Researcher: The target is a DUF3291 domain-containing protein from Bacteroidota: MIISTTELRVKDLLQLPLFFRLSKASVEQARRAPGNLQVSVRGTLLSGMTLTAWKDEASMMAYRNSGAHAEAMRNLKKVTRRYRTIWYEADGIPNWKEARQKLLQKPFREF

The starting binder is a nanobody, numbered sequentially like the target: QVQLQESGGGLVQPGGSLRLSCAASGTTISTNSMGWYRQAPGKERELVASITNDGRTNYAESVEGRFTISRDNVKNTLYLQMNSLKPEDTAMYYCRDFTRNSWGQGTQVTVSS

Structure prediction before any mutation:
Amino acid sequence: MIISTTELRVKDLLQLPLFFRLSKASVEQARRAPGNLQVSVRGTLLSGMTLTAWKDEASMMAYRNSGAHAEAMRNLKKVTRRYRTIWYEADGIPNWKEARQKLLQKPFREF
Amino acid sequence: QVQLQESGGGLVQPGGSLRLSCAASGTTISTNSMGWYRQAPGKERELVASITNDGRTNYAESVEGRFTISRDNVKNTLYLQMNSLKPEDTAMYYCRDFTRNSWGQGTQVTVSS
């Protein structure tokens, strides 16, 4: 199975409505996507983490490259101060501590 | 230690129905992502149904509308209701706990006249 974990920080308080709208639409898309095994989110007002699990890489990439998620990526600079993501093959769904340890291997992209 | 025990397999005629059960111990399935896989002879094991930790379900195209995944949190048991069974549904069926990365031993389903 494929695990994808993303961490974002919102650009500022003015972007919160658009950020939440884009995030909600992306999460709902993932939950309905073929091959999705789990969607988990956590966060504070200005920071968020998303974990998604997929049966294979093809299922994950089909989700990432379409619909609301593709729209969210096109708006990334507008609503996001910094962003990092990792995806990897795993035998089980990690907890948040394990998922965060994987994310620490990746630098943030700043805007 | 997580243990998953499948039951409810058997021989059934085309068009028939079966309900598979997966009794879980050492884990609480209500908070885990769970799934049913099947493996026919000479084929790879395939995911046929899944239920997320928050209760959303997904199905393989080949079983959509015929199979229903569900769980009973009081009995800590996962189910697969299989309706309108076809010969191509013949396989060993396995329960999986994705959160704990655990598999059951399997139960055989044979659809034959």

Where do they meet?

Modeller: The site spans the target's helical R31 and R32, strand residues M1 and L37 to S40, and loops around N36 and D91 to I93. The binder's CDR1 meets L37 and Q38, CDR2 runs from Q38 to the helix, and CDR3 covers M1, L37 and D91 to I93. All structures and binding effects here are computed, not measured, and may be mistaken.

Researcher: What would you expect from the substitution N58H in CDR2?

Modeller: Stronger binding, probably. The binder's asparagine hydrogen-bonds to the backbone of target N36. Histidine bonds to the backbone of R31 instead and rests against R32, so its ring seems to offer both a polar contact and a packing surface. This becomes the current lead.

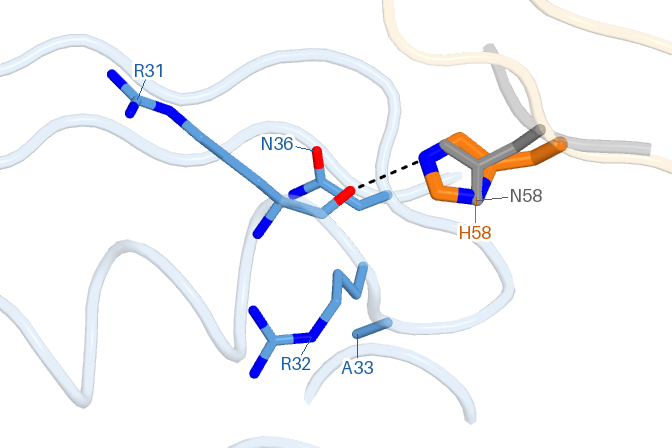
N58H beside target R31, R32, A33 and N36, with the old side chain gray, the new one orange and target residues blue. In every panel, a dashed line is a polar contact in that particular model; the text counts only contacts that most of the models share.

Researcher: Does R96Y in CDR3 make it a weaker binder?

Modeller: Yes, predicted to be far weaker. The arginine donates a hydrogen bond to the backbone of target D91, and with tyrosine there is no reliable placement of the binder. A rigid, uncharged ring may suit this spot poorly. R96 stays.

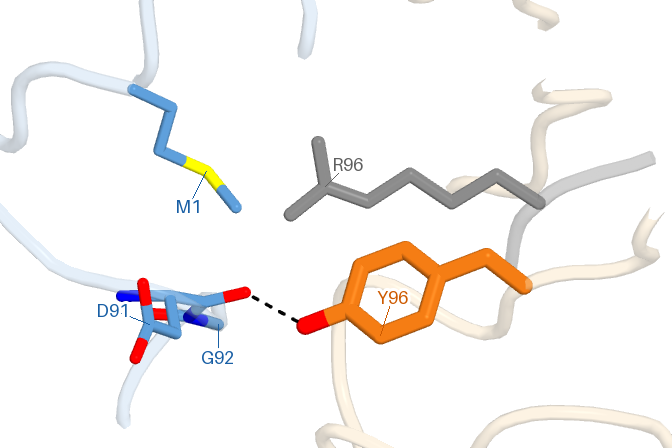
R96Y with target M1, D91 and G92.

Researcher: Is S50W/T99N a gain, a loss or neutral?

Modeller: A large predicted gain. In CDR2, the small S50 only grazes target N36 and L37, whereas tryptophan lies against G35 and L37 and hydrogen-bonds to the N36 backbone. In CDR3, T99 skims target Q38 and I93, while asparagine forms a hydrogen bond with Q38. Binder framework residue L47 loses its contact with target K55. Both substitutions turn glancing contacts into definite ones, so I can't credit either alone. Both enter the current lead.

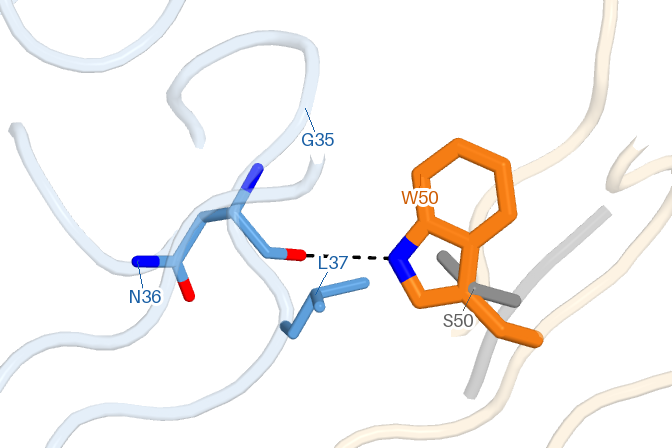
S50W with target G35, N36 and L37.

Researcher: Would swapping the current lead for its R56F/N101Y variant improve our hit?

Modeller: No, it's predicted to be a lateral change. R56 in CDR2 forms a salt bridge with target E28 but lies against the like-charged R31. Phenylalanine gives up both the attraction and the repulsion and packs against R31 and R32, while binder D54 also settles against R31. In CDR3, N101 touches target D91, and tyrosine extends that to G92 and I93, with a hydrogen bond to the G92 backbone. The extra contacts bring no clear net benefit, so the pair is dropped.

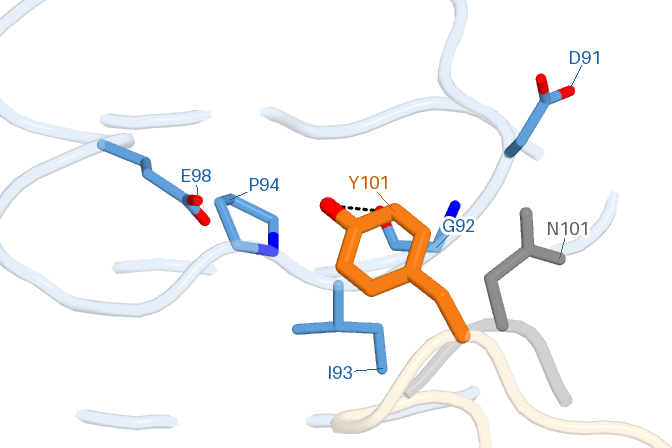
N101Y with target D91, G92, I93, P94 and E98.

Researcher: What should we expect from H58T?

Modeller: Much weaker binding, likely. In the current lead the histidine only brushes target R31, R32, A33 and N36, and the shorter threonine keeps no stable contact. Reach may matter, though such light contacts don't explain so large a drop. H58 stays.

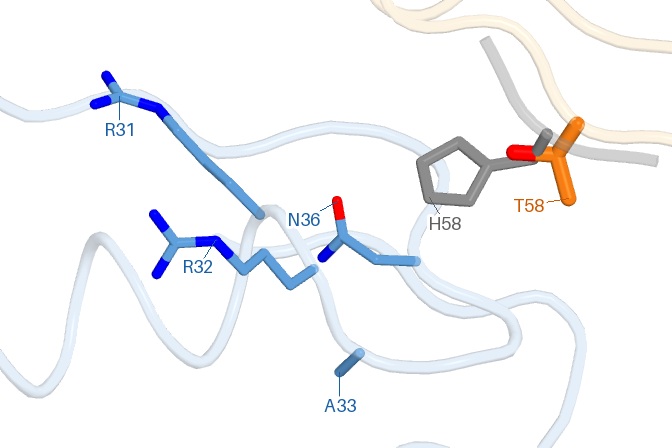
H58T with target R31, R32, A33 and N36.

Researcher: Does D54E/R56F weaken binding?

Modeller: No, the prediction is stronger binding. Glutamate keeps the aspartate's salt bridge with target R31 and, being a carbon longer, also packs against it. F56 again trades the E28 salt bridge and the repulsion from R31 for contact with R31 and R32. Elsewhere, binder N53 gains a hydrogen bond to the target's V39 backbone, and H58 rests on R32. An acid beside an aromatic ring plausibly complements arginines, which offer both charge and flat surfaces. The pair joins the current lead, with the credit shared.

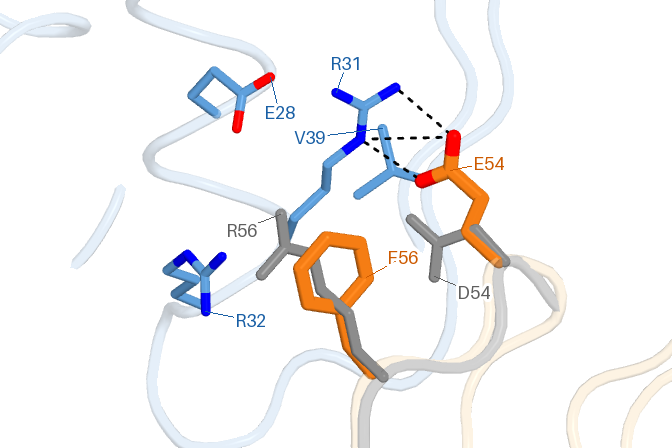
D54E/R56F with target E28, R31, R32 and V39.

Researcher: How would you label W50Q/H58V: gain, loss or neutral?

Modeller: A large predicted loss. The tryptophan covers target G35 and L37 and bonds to the N36 backbone, while the histidine engages R31 and R32. Without the two rings, no convincing complex emerges, and I can't divide the blame. Both rings stay.

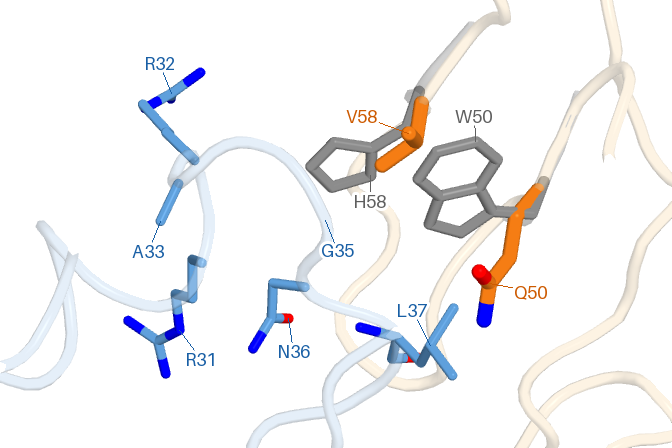
W50Q/H58V laid onto the earlier design's pose, with target R31, R32, A33, G35, N36 and L37.

Researcher: Would moving to R96K be an improvement?

Modeller: No, predicted binding is about the same. Lysine preserves the hydrogen bond to the target's D91 backbone, though binder N53 loses its bond to V39. Given the tyrosine result, a long, flexible, positive side chain seems to suit this acidic neighbourhood. The current lead keeps arginine.

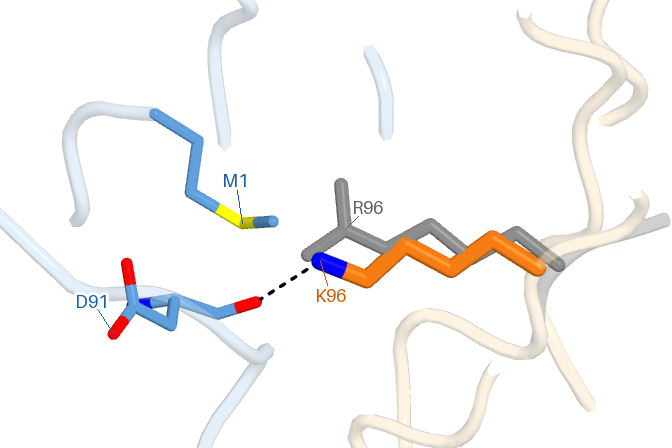
R96K with target M1 and D91.

Researcher: What would you expect of F56Q/N101K?

Modeller: Weaker binding, likely. Glutamine only skims target R31 and R32, where phenylalanine sits firmly, and binder H58 loses its hold on both. Lysine at 101 touches target G92 in place of D91. Loosening around the arginines is a plausible cause, but the lysine could contribute. Neither is kept.

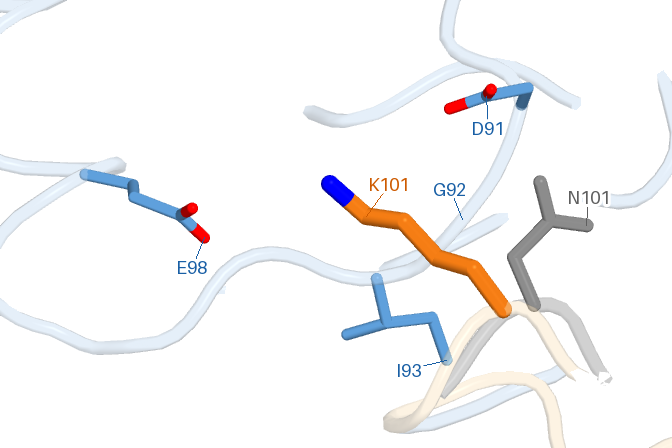
N101K with target D91, G92, I93 and E98.

Researcher: Does F56T alone make the binder weaker?

Modeller: Yes, weaker in the prediction. Threonine hardly reaches target R31 and loses R32, and binder N53 no longer bonds to the V39 backbone. This trial isolates position 56 and suggests that a broad ring covers the arginines better than a small polar group. F56 stays.

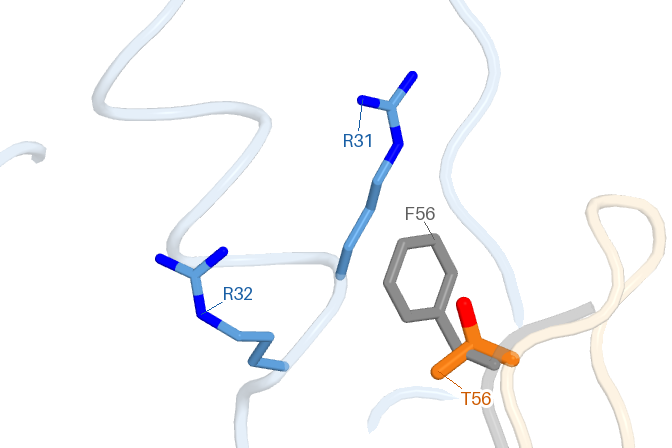
F56T with target R31 and R32.

Researcher: Gain, loss or neutral for S33Q/E54V?

Modeller: A heavy loss, as modelled. The binder's S33 in CDR1 hydrogen-bonds to target Q38 and the L37 backbone, and E54 pairs with R31. The variant has no trustworthy binding position. Glutamine may be too long for the serine's place, and valine cannot form a salt bridge, so either could be responsible. Both are discarded.

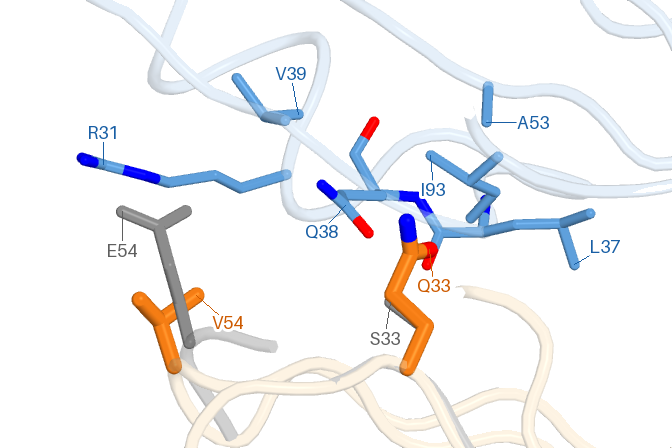
S33Q/E54V laid onto the earlier design's pose, with target R31, L37, Q38, V39, A53 and I93.

Researcher: Would T52N/H58Y improve on the current lead?

Modeller: No, it's a major predicted setback. T52 in CDR2 packs against target L37, whereas asparagine only brushes N36, L37 and Q38. Tyrosine keeps the histidine's bond to the R31 backbone, but both it and binder F56 lose their packing against R32. Binder N53 gains a hydrogen bond to target S40. The lost packing may outweigh that, and the current lead stands.

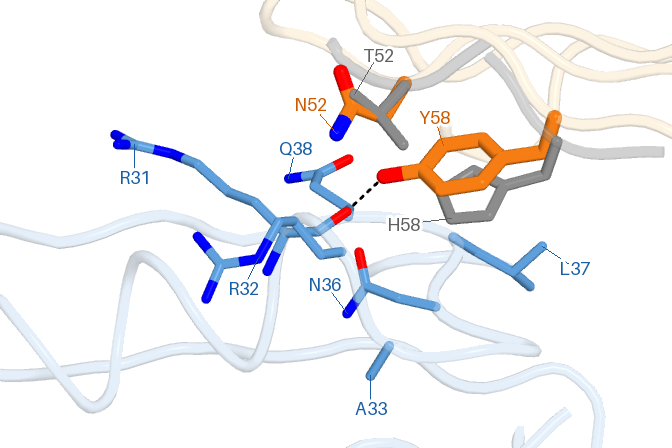
T52N/H58Y with target R31, R32, A33, N36, L37 and Q38.

Researcher: What do you expect if we apply H58L/N99V?

Modeller: Far weaker binding, probably. H58 bonds to the target's R31 backbone and leans on R32, and N99 bonds to Q38. Neither leucine nor valine can make side-chain hydrogen bonds, which may be why no dependable complex is found. Their separate effects are unknown, and neither is carried forward.

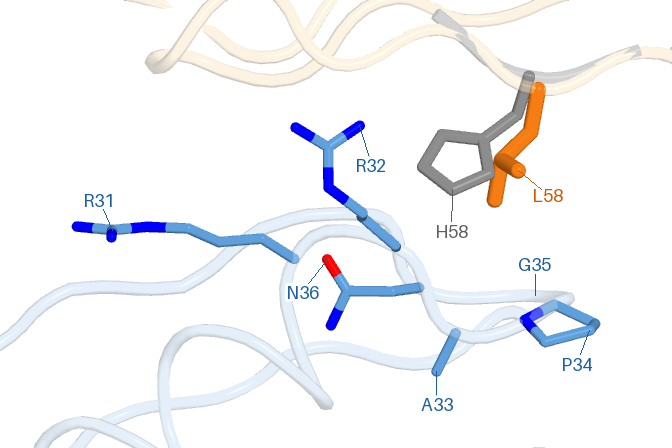
H58L laid onto the earlier design's pose, with target R31, R32, A33, P34, G35 and N36.

Researcher: Is N53S/N101E a weaker binder?

Modeller: Yes, computed to be much weaker. Serine still touches target Q38 but lacks the asparagine's bond to the V39 backbone. Glutamate at 101 keeps contact with target D91 and adds packing and a backbone hydrogen bond at G92. Its charge beside the acidic D91 might be costly, but the contacts don't fully account for the drop. Both asparagines stay.

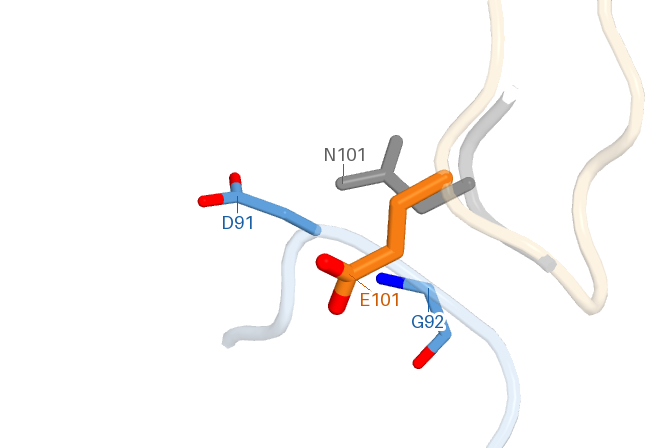
N101E with target D91 and G92.

Researcher: Which label fits S33W: gain, loss or neutral?

Modeller: Loss, and a large one in the prediction. The serine's hydrogen bonds to target L37 and Q38 give way to a complex that cannot be placed with confidence. As with the glutamine variant, I suspect there is too little room against the strand. The binder keeps S33.

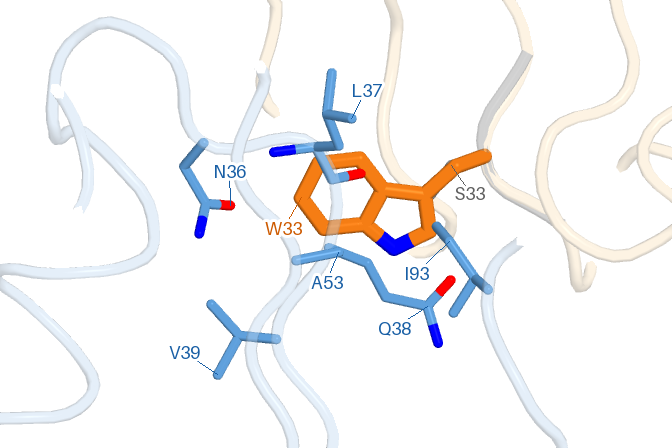
S33W laid onto the earlier design's pose, with target N36, L37, Q38, V39, A53 and I93.

Researcher: Would switching to F98V improve our hit?

Modeller: No, a severe predicted setback. F98 in CDR3 nestles against target M1, L37 and I93, and its backbone hydrogen-bonds to that of I93. With valine, no credible binding arrangement appears. It is hydrophobic too, but probably too small to span the patch. F98 stays.

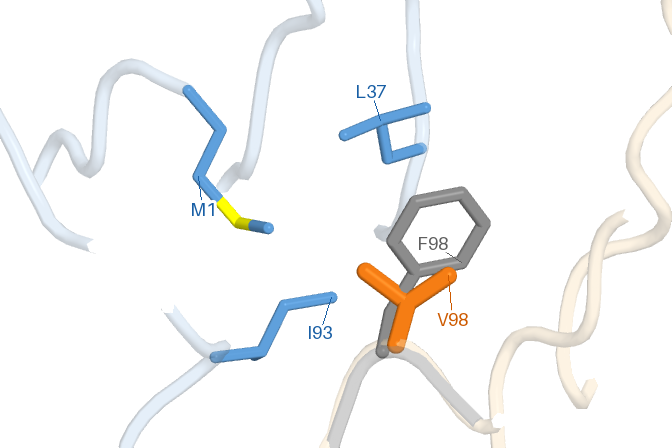
F98V laid onto the earlier design's pose, with target M1, L37 and I93.

Researcher: What would you expect from F56P/R96Y?

Modeller: Much weaker binding, likely. Proline only grazes target R31, giving up the ring's packing against both arginines. Tyrosine here retains the bond to the target's D91 backbone, and binder N53 gains one to S40. Both positions have fared poorly in other trials, so both may contribute, and that D91 bond alone appears insufficient. The pair is dropped.

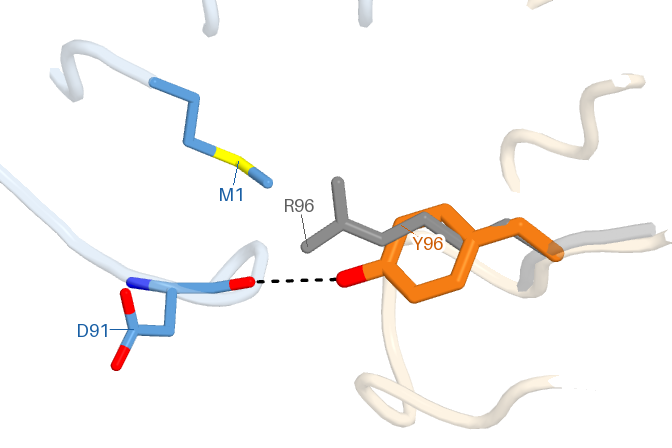
R96Y with target M1 and D91.

Researcher: Which design comes out best overall?

Modeller: The one carrying S50W/D54E/R56F/N58H/T99N, with a confidently modelled interface and far stronger predicted binding than the start: QVQLQESGGGLVQPGGSLRLSCAASGTTISTNSMGWYRQAPGKERELVAWITNEGFTHYAESVEGRFTISRDNVKNTLYLQMNSLKPEDTAMYYCRDFNRNSWGQGTQVTVSS

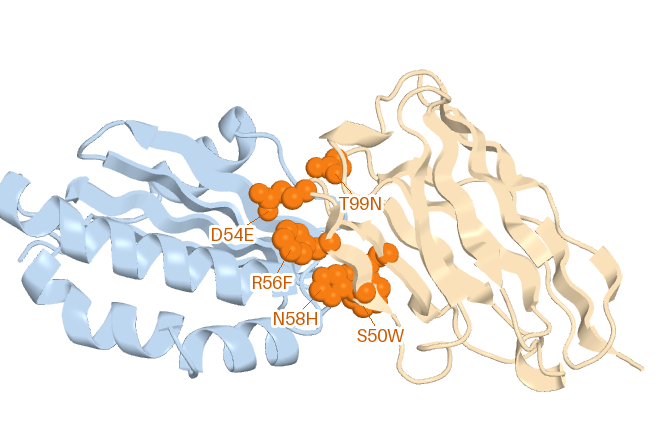
The whole final complex, with the target pale blue, the binder pale orange and side chains that differ from the start as orange spheres.

Researcher: So what does this target want from a binder?

Modeller: The predictions favor a small hydrogen-bonding serine at binder position 33 against the target's strand, and a large hydrophobic ring at 98 over M1, L37 and I93. Around the target's R31 and R32, they favor glutamate at 54, phenylalanine at 56 and histidine at 58. Position 96 takes arginine or lysine beside target D91. On evidence from paired substitutions only, they also favor tryptophan at 50 over target G35 and L37, threonine at 52, and asparagines at 53 and 99 near Q38. Nothing tried at 101 shows a clear advantage over asparagine.

They argue against bulk at 33, shrinking the rings at 56, 58 or 98, and tyrosine at 96.